# Shaping a minibinder against a Rieske domain

The site on this Rieske domain-containing protein, from a Gammaproteobacteria bacterium, poses a mixed chemical problem. Loops with exposed hydrophobic side chains and backbone groups lie beside a helix carrying both positive and negative charges, and an 81-residue helical minibinder has to fit both surfaces at once. Every structure and outcome here is a model's prediction, not an experimental measurement.

Target sequence: MQRRSFIKLCTAFAAGIAARPQLLAAAEGPVQERQRVRLVDVAGRPLIPDNLEVGRNYLFHYPYRGTPCFLIRLPFDTVKAGIELKTEDGTSYRWRGGVGEGGQVVAFSAICSHLMTHPTKKIAFIHHYHGKASGLAGRTDVIACCAHGSVFDPAAGGKVIAGPAPQPLTAILLEQDEAGVIHAVGTQGADFYHQFLRTFKRELRKEFGRGVADDPVEGDARVRALDRYSRKIIDC

Starting binder: QDDDDDDDDDDDLYEALAKLDKSQQDLPFMKLELVIQKRILKNMEEDGKNPKKDKKYQKEYDKMKKEYDEVKKIYEEKKKQ

At the start, binder helix 1 follows an aspartate-rich tail and rests against target I123 and F125. Helix 2 runs from target H148 past L115 to the charged helix around R198, while helix 3 reaches target E88. Each trial mutates the parent sequence, meaning the best design so far.

## Trial 1: D5I/A18L/N43F

Binder D5, in the tail, has no lasting partner, A18 on helix 1 touches target I123, and N43 on helix 2 hydrogen-bonds to target R198. The predicted interaction loses much of its strength against the parent sequence. No reliable binding mode emerges. Crowding at position 18 or the lost hydrogen bond could be responsible.

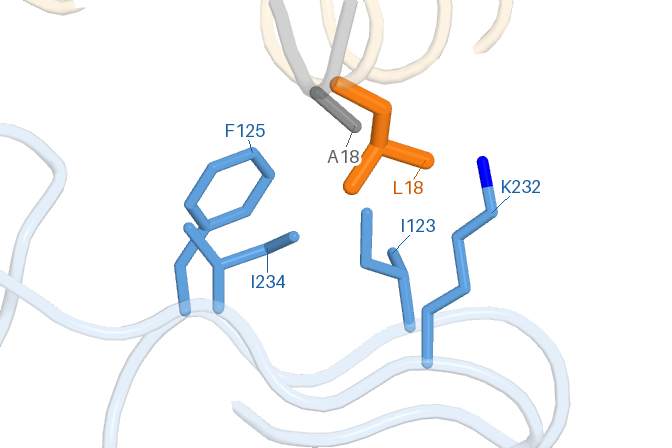
A18L in an overlay near target I123, F125, K232 and I234, with the old side chain gray, the new one orange and target residues blue. These views use one predicted model apiece and draw its polar contacts as dashes; the text goes by what most predictions agree on, which may be fewer bonds.

## Trial 2: Y14L/A18Q/E46Y

On helix 1, Y14 and A18 lie against target F125 and I123 respectively, while E46 on helix 2 pairs with target R198. This binder should bind far less avidly than the parent sequence. It cannot be placed with confidence, perhaps because it gives up an aromatic contact and a salt bridge together.

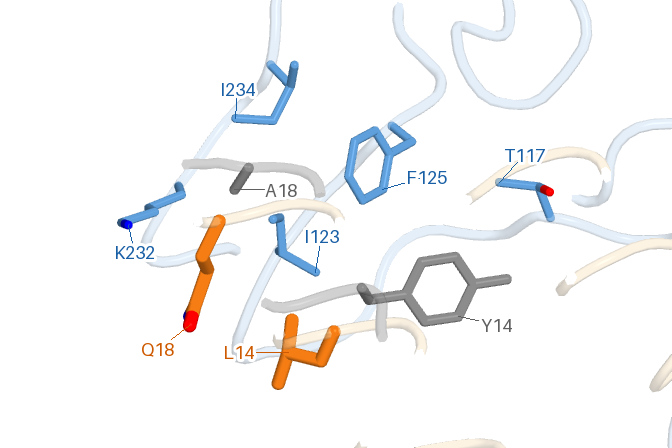
Y14L/A18Q in an overlay near target T117, I123 and F125.

## Trial 3: E33L/R39H

On helix 2, E33 leans on target L115 and H148, and R39 bonds to the backbone of target T199 and forms a salt bridge with target E203. Compared with the parent sequence, the variant shows a large loss of predicted affinity. Its docking is uncertain. Histidine probably cannot match arginine's reach, though E33L may contribute.

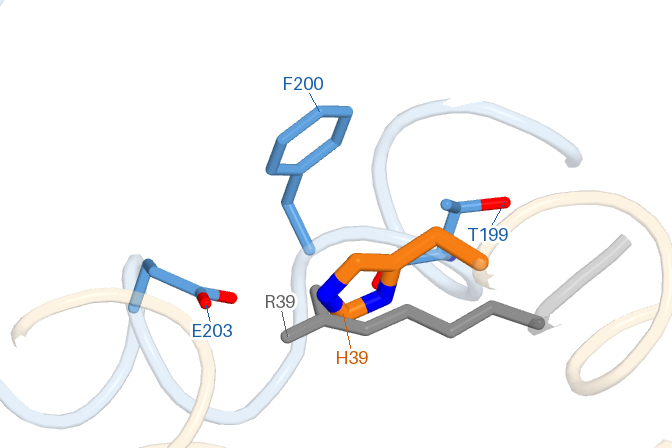
R39H in an overlay near target T199, F200 and E203.

## Trial 4: D47Y

D47, at the end of binder helix 2, forms a salt bridge with target R198. Next to the parent sequence, the variant is predicted to bind far worse. No convincing complex forms. Since this is a lone mutation, the carboxylate likely matters, even with binder E46 still available to the same arginine.

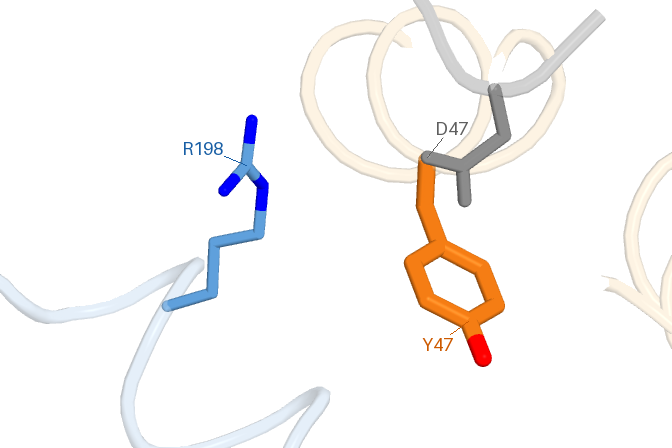
D47Y beside target R198.

## Trial 5: Y14L

Binder Y14, which rests on target F125, now changes alone. The modelled interaction is much weaker than that of the parent sequence. The binder finds no definite position, suggesting that hydrophobicity is not enough here and that tyrosine's ring, length or hydroxyl is needed.

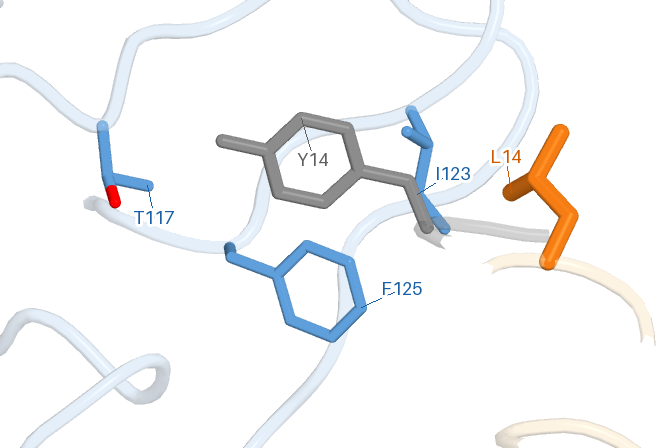
Y14L in an overlay near target T117, I123 and F125.

## Trial 6: D5L/I36E

D5 in the tail makes no steady contact, whereas I36 on helix 2 sits against target L115 and F200. The variant should bind much less avidly than the parent sequence. Its placement is unresolved. Putting a carboxylate against two hydrophobic side chains is the likelier cost, although the mutations are not separated.

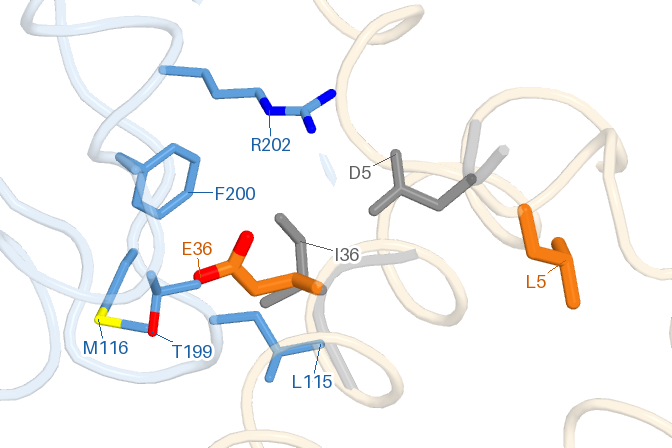
D5L/I36E in an overlay near target L115, M116, F200 and R202.

## Trial 7: D6P/D8I

Both aspartates belong to the binder's tail, and neither holds on to the target. Predicted affinity falls sharply relative to the parent sequence. There is no dependable bound structure, and the contacts do not explain the loss.

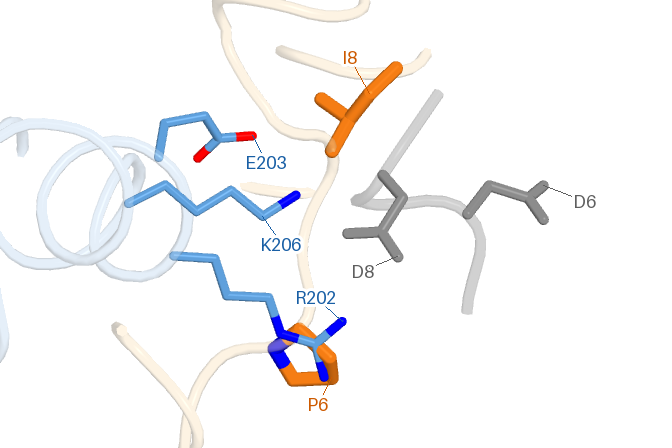
D6P/D8I in an overlay near target R202, E203 and K206.

## Trial 8: F29M/I40M

On helix 2, F29 touches target F125 and A147 and makes a backbone hydrogen bond with target H148, while I40 meets target Q195. The variant is predicted to bind better than the parent sequence, and both mutations carry forward.

M29 keeps the packing but not the hydrogen bond, M40 reaches target M116, and the binder shifts. Its Y14 leaves target F125 for T120, I123 and E203, and its D11 and E15 lose their salt bridges to target K206 and K122. Flexible methionines may let the helices settle more comfortably, but neither can be credited alone.

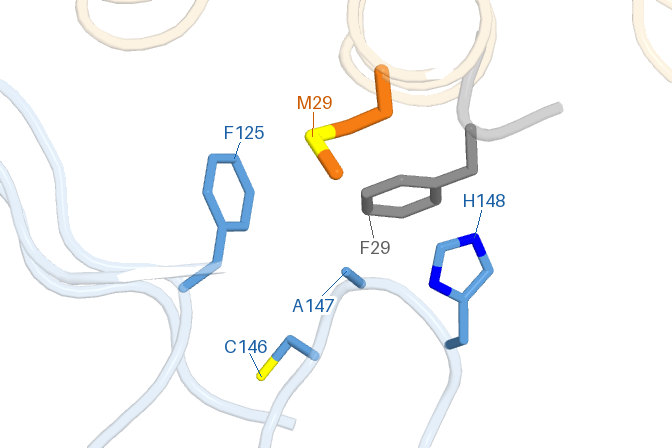
F29M beside target F125, C146, A147 and H148.

## Trial 9: D9A/R39E/N43L

In the new parent sequence, tail residue D9 pairs with target R202, binder R39 holds target T199 and E203, and binder N43 hydrogen-bonds to target R198. The computed interaction weakens greatly with these mutations. No clear docking remains. Three polar side-chain interactions are at stake, and E39 would probably repel target E203.

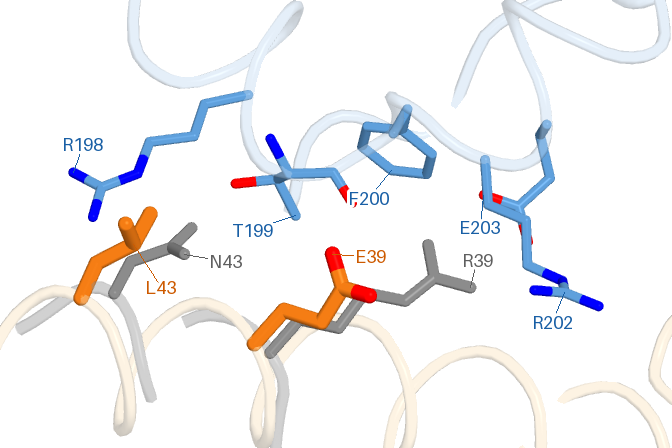
R39E/N43L in an overlay near target R198, T199, R202 and E203.

## Trial 10: Y14K/L20V/E33F

Binder Y14 contacts target T120, I123 and E203, and loop residue L20 makes a backbone hydrogen bond with target K232. Binder E33 touches target L115 and hydrogen-bonds to target H148. The variant should bind far less avidly than the parent sequence. It has no trustworthy placement. Losing the tyrosine is a plausible cause, given trial 5, though a bulky F33 could also interfere.

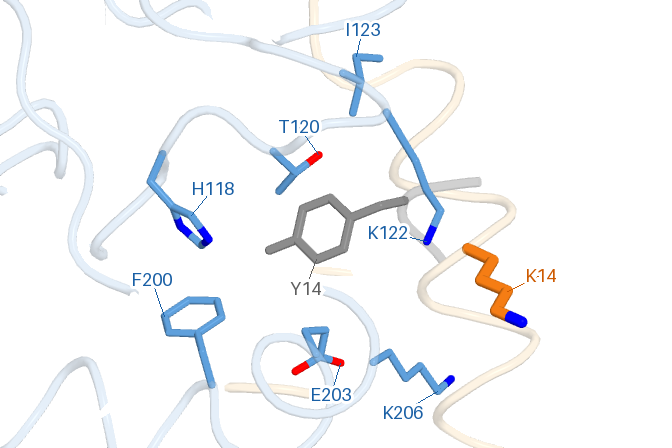
Y14K in an overlay near target T120, K122, I123 and E203.

## Trial 11: D9E/Y14D

Binder D9 forms a salt bridge with target R202, and binder Y14 lies among target T120, I123 and E203. Against the parent sequence, the variant shows a large drop in computed affinity. Its bound position is undefined. D9E preserves charge, so suspicion falls mainly on replacing a ring with a short acid near target E203.

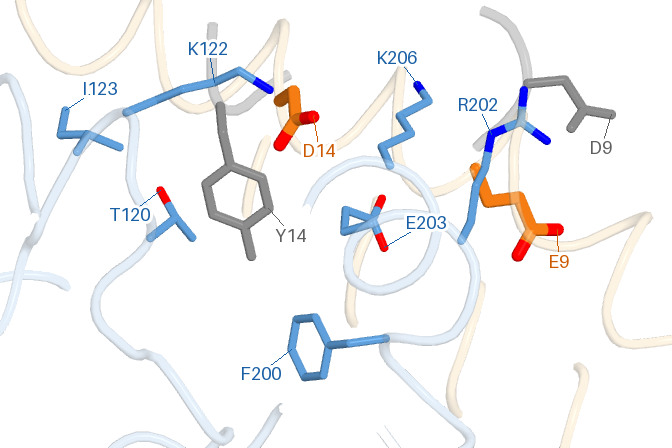
D9E/Y14D in an overlay near target T120, I123, R202 and E203.

## Trial 12: D10L

D10, at the start of binder helix 1, has no regular contact with the target. Next to the parent sequence, the variant is expected to bind better, and D10L is kept.

L10 nestles against target F200 and E203 and makes a backbone hydrogen bond with the latter. Binder Y14 lets go of target E203, and binder Q25 of target F125. The gain probably comes from covering more hydrophobic surface, perhaps helped by removing an acid near target E203.

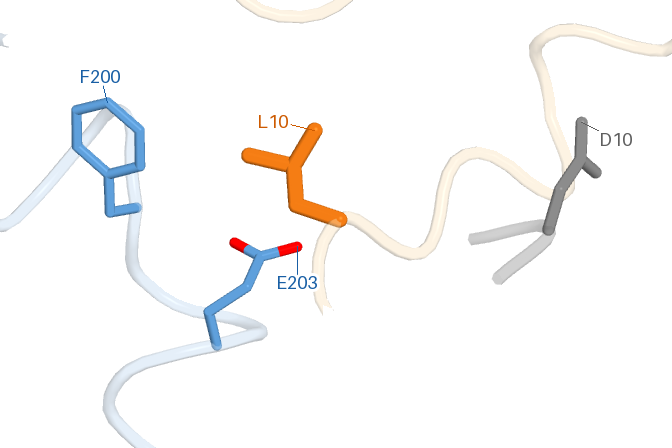
D10L in an overlay near target F200 and E203.

## Trial 13: Y14L/I36F/E46D

Binder Y14 now touches target T120, K122 and I123. On helix 2, I36 meets target F200 and E46 pairs with target R198. The predicted interaction loses a great deal of strength against the parent sequence.

L14 retains only target I123, F36 contacts target T117 and F200, and the shorter D46 hardly reaches target R198. Thinner packing and a lost salt bridge plausibly outweigh anything the phenylalanine adds.

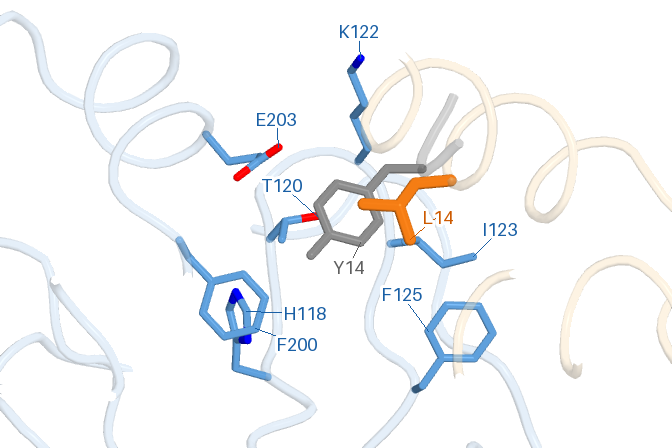
Y14L beside target T120, K122, I123 and F125.

## Trial 14: L17Y/E33Q/Q37L

L17 on helix 1 rests on target F125. On helix 2, E33 and Q37 both touch target L115, and E33 also hydrogen-bonds to target H148. This binder should bind more avidly than the parent sequence, and all three mutations carry forward.

Y17 lies against target F125 and A147 and hydrogen-bonds to the backbone of target C146 and A147. Q33 stays against target L115 and H148 without the hydrogen bond, and L37 offers target L115 a nonpolar partner. Binder Y14 trades target I123 for packing and a hydrogen bond with target T117, while binder A18 gains target F125 and loses a backbone bond to target K232. Tyrosine's combination of packing and hydrogen bonding is an attractive explanation, but L17Y is not tested alone.

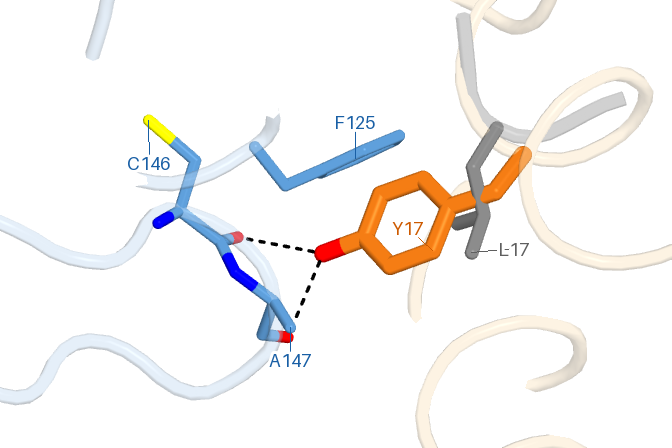
L17Y in an overlay near target F125, C146 and A147.

## Trial 15: A18L/D26A

Binder A18 fits against target F125 and I234, while D26 on helix 2 has no steady partner. In comparison to the parent sequence, the variant shows a loss of predicted affinity.

L18 touches target I123, K232 and I234, and A26 remains unengaged. Binder Y14 loses target T117, and binder Y17 its bond to target C146. The larger side chain may nudge helix 1 enough to disturb both tyrosines.

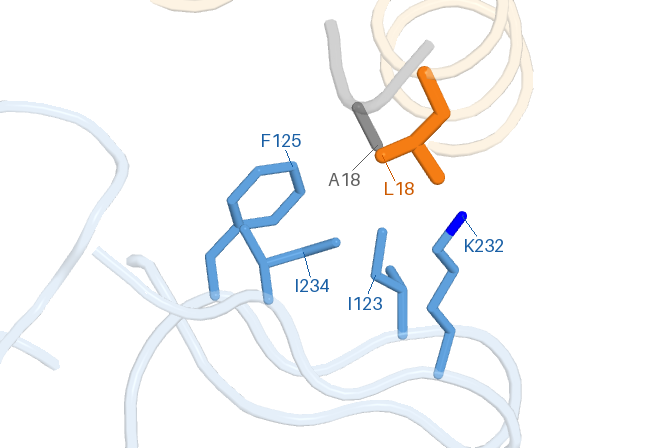
A18L beside target I123, F125, K232 and I234.

## Trial 16: R39H

Binder R39 still bonds to the backbone of target T199 and pairs with target E203, despite the like charge of target R202 nearby. The variant is predicted to bind far worse than the parent sequence. H39 only grazes target T199, and both polar interactions disappear, presumably because histidine is shorter and mostly uncharged.

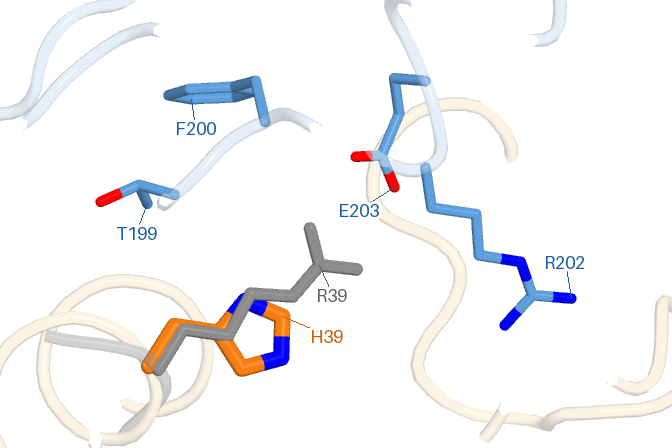
R39H beside target T199, F200, R202 and E203.

## What this target wants from a binder

The best design is that of trial 14, carrying D10L/L17Y/F29M/E33Q/Q37L/I40M. It is predicted to bind far better than the starting binder, with a confidently modelled interface.

Final binder: QDDDDDDDDLDDLYEAYAKLDKSQQDLPMMKLQLVILKRMLKNMEEDGKNPKKDKKYQKEYDKMKKEYDEVKKIYEEKKKQ

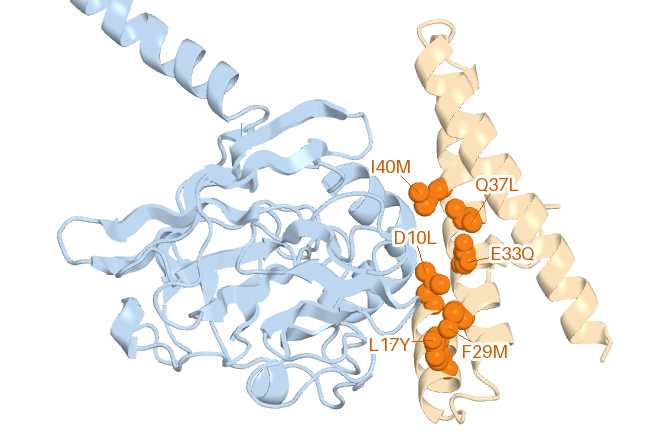
The whole final complex, with the target pale blue, the binder pale orange and side chains that differ from the start as orange spheres.

The predictions favor nonpolar side chains over the target's hydrophobic patch: binder L10 and I36 on target F200, binder I36 and L37 on target L115, and binder M40 on target M116. Along the target loops they favor tyrosines at binder positions 14 and 17, which share target F125 and add hydrogen bonds, a small alanine at 18, and binder M29 and Q33 beside target H148. Of the retained mutations, only D10L is shown to help on its own.

At the charged helix, they favor a long, positive R39 on the binder reaching target T199 and E203, with binder N43, E46 and D47 gathered around target R198. The clearest things to avoid are Y14L, R39H and D47Y, each very costly to predicted binding by itself. Combined mutations also caution against charge at binder position 36, bulk at 18, and assuming that the acidic tail can be changed freely wherever it lacks contacts.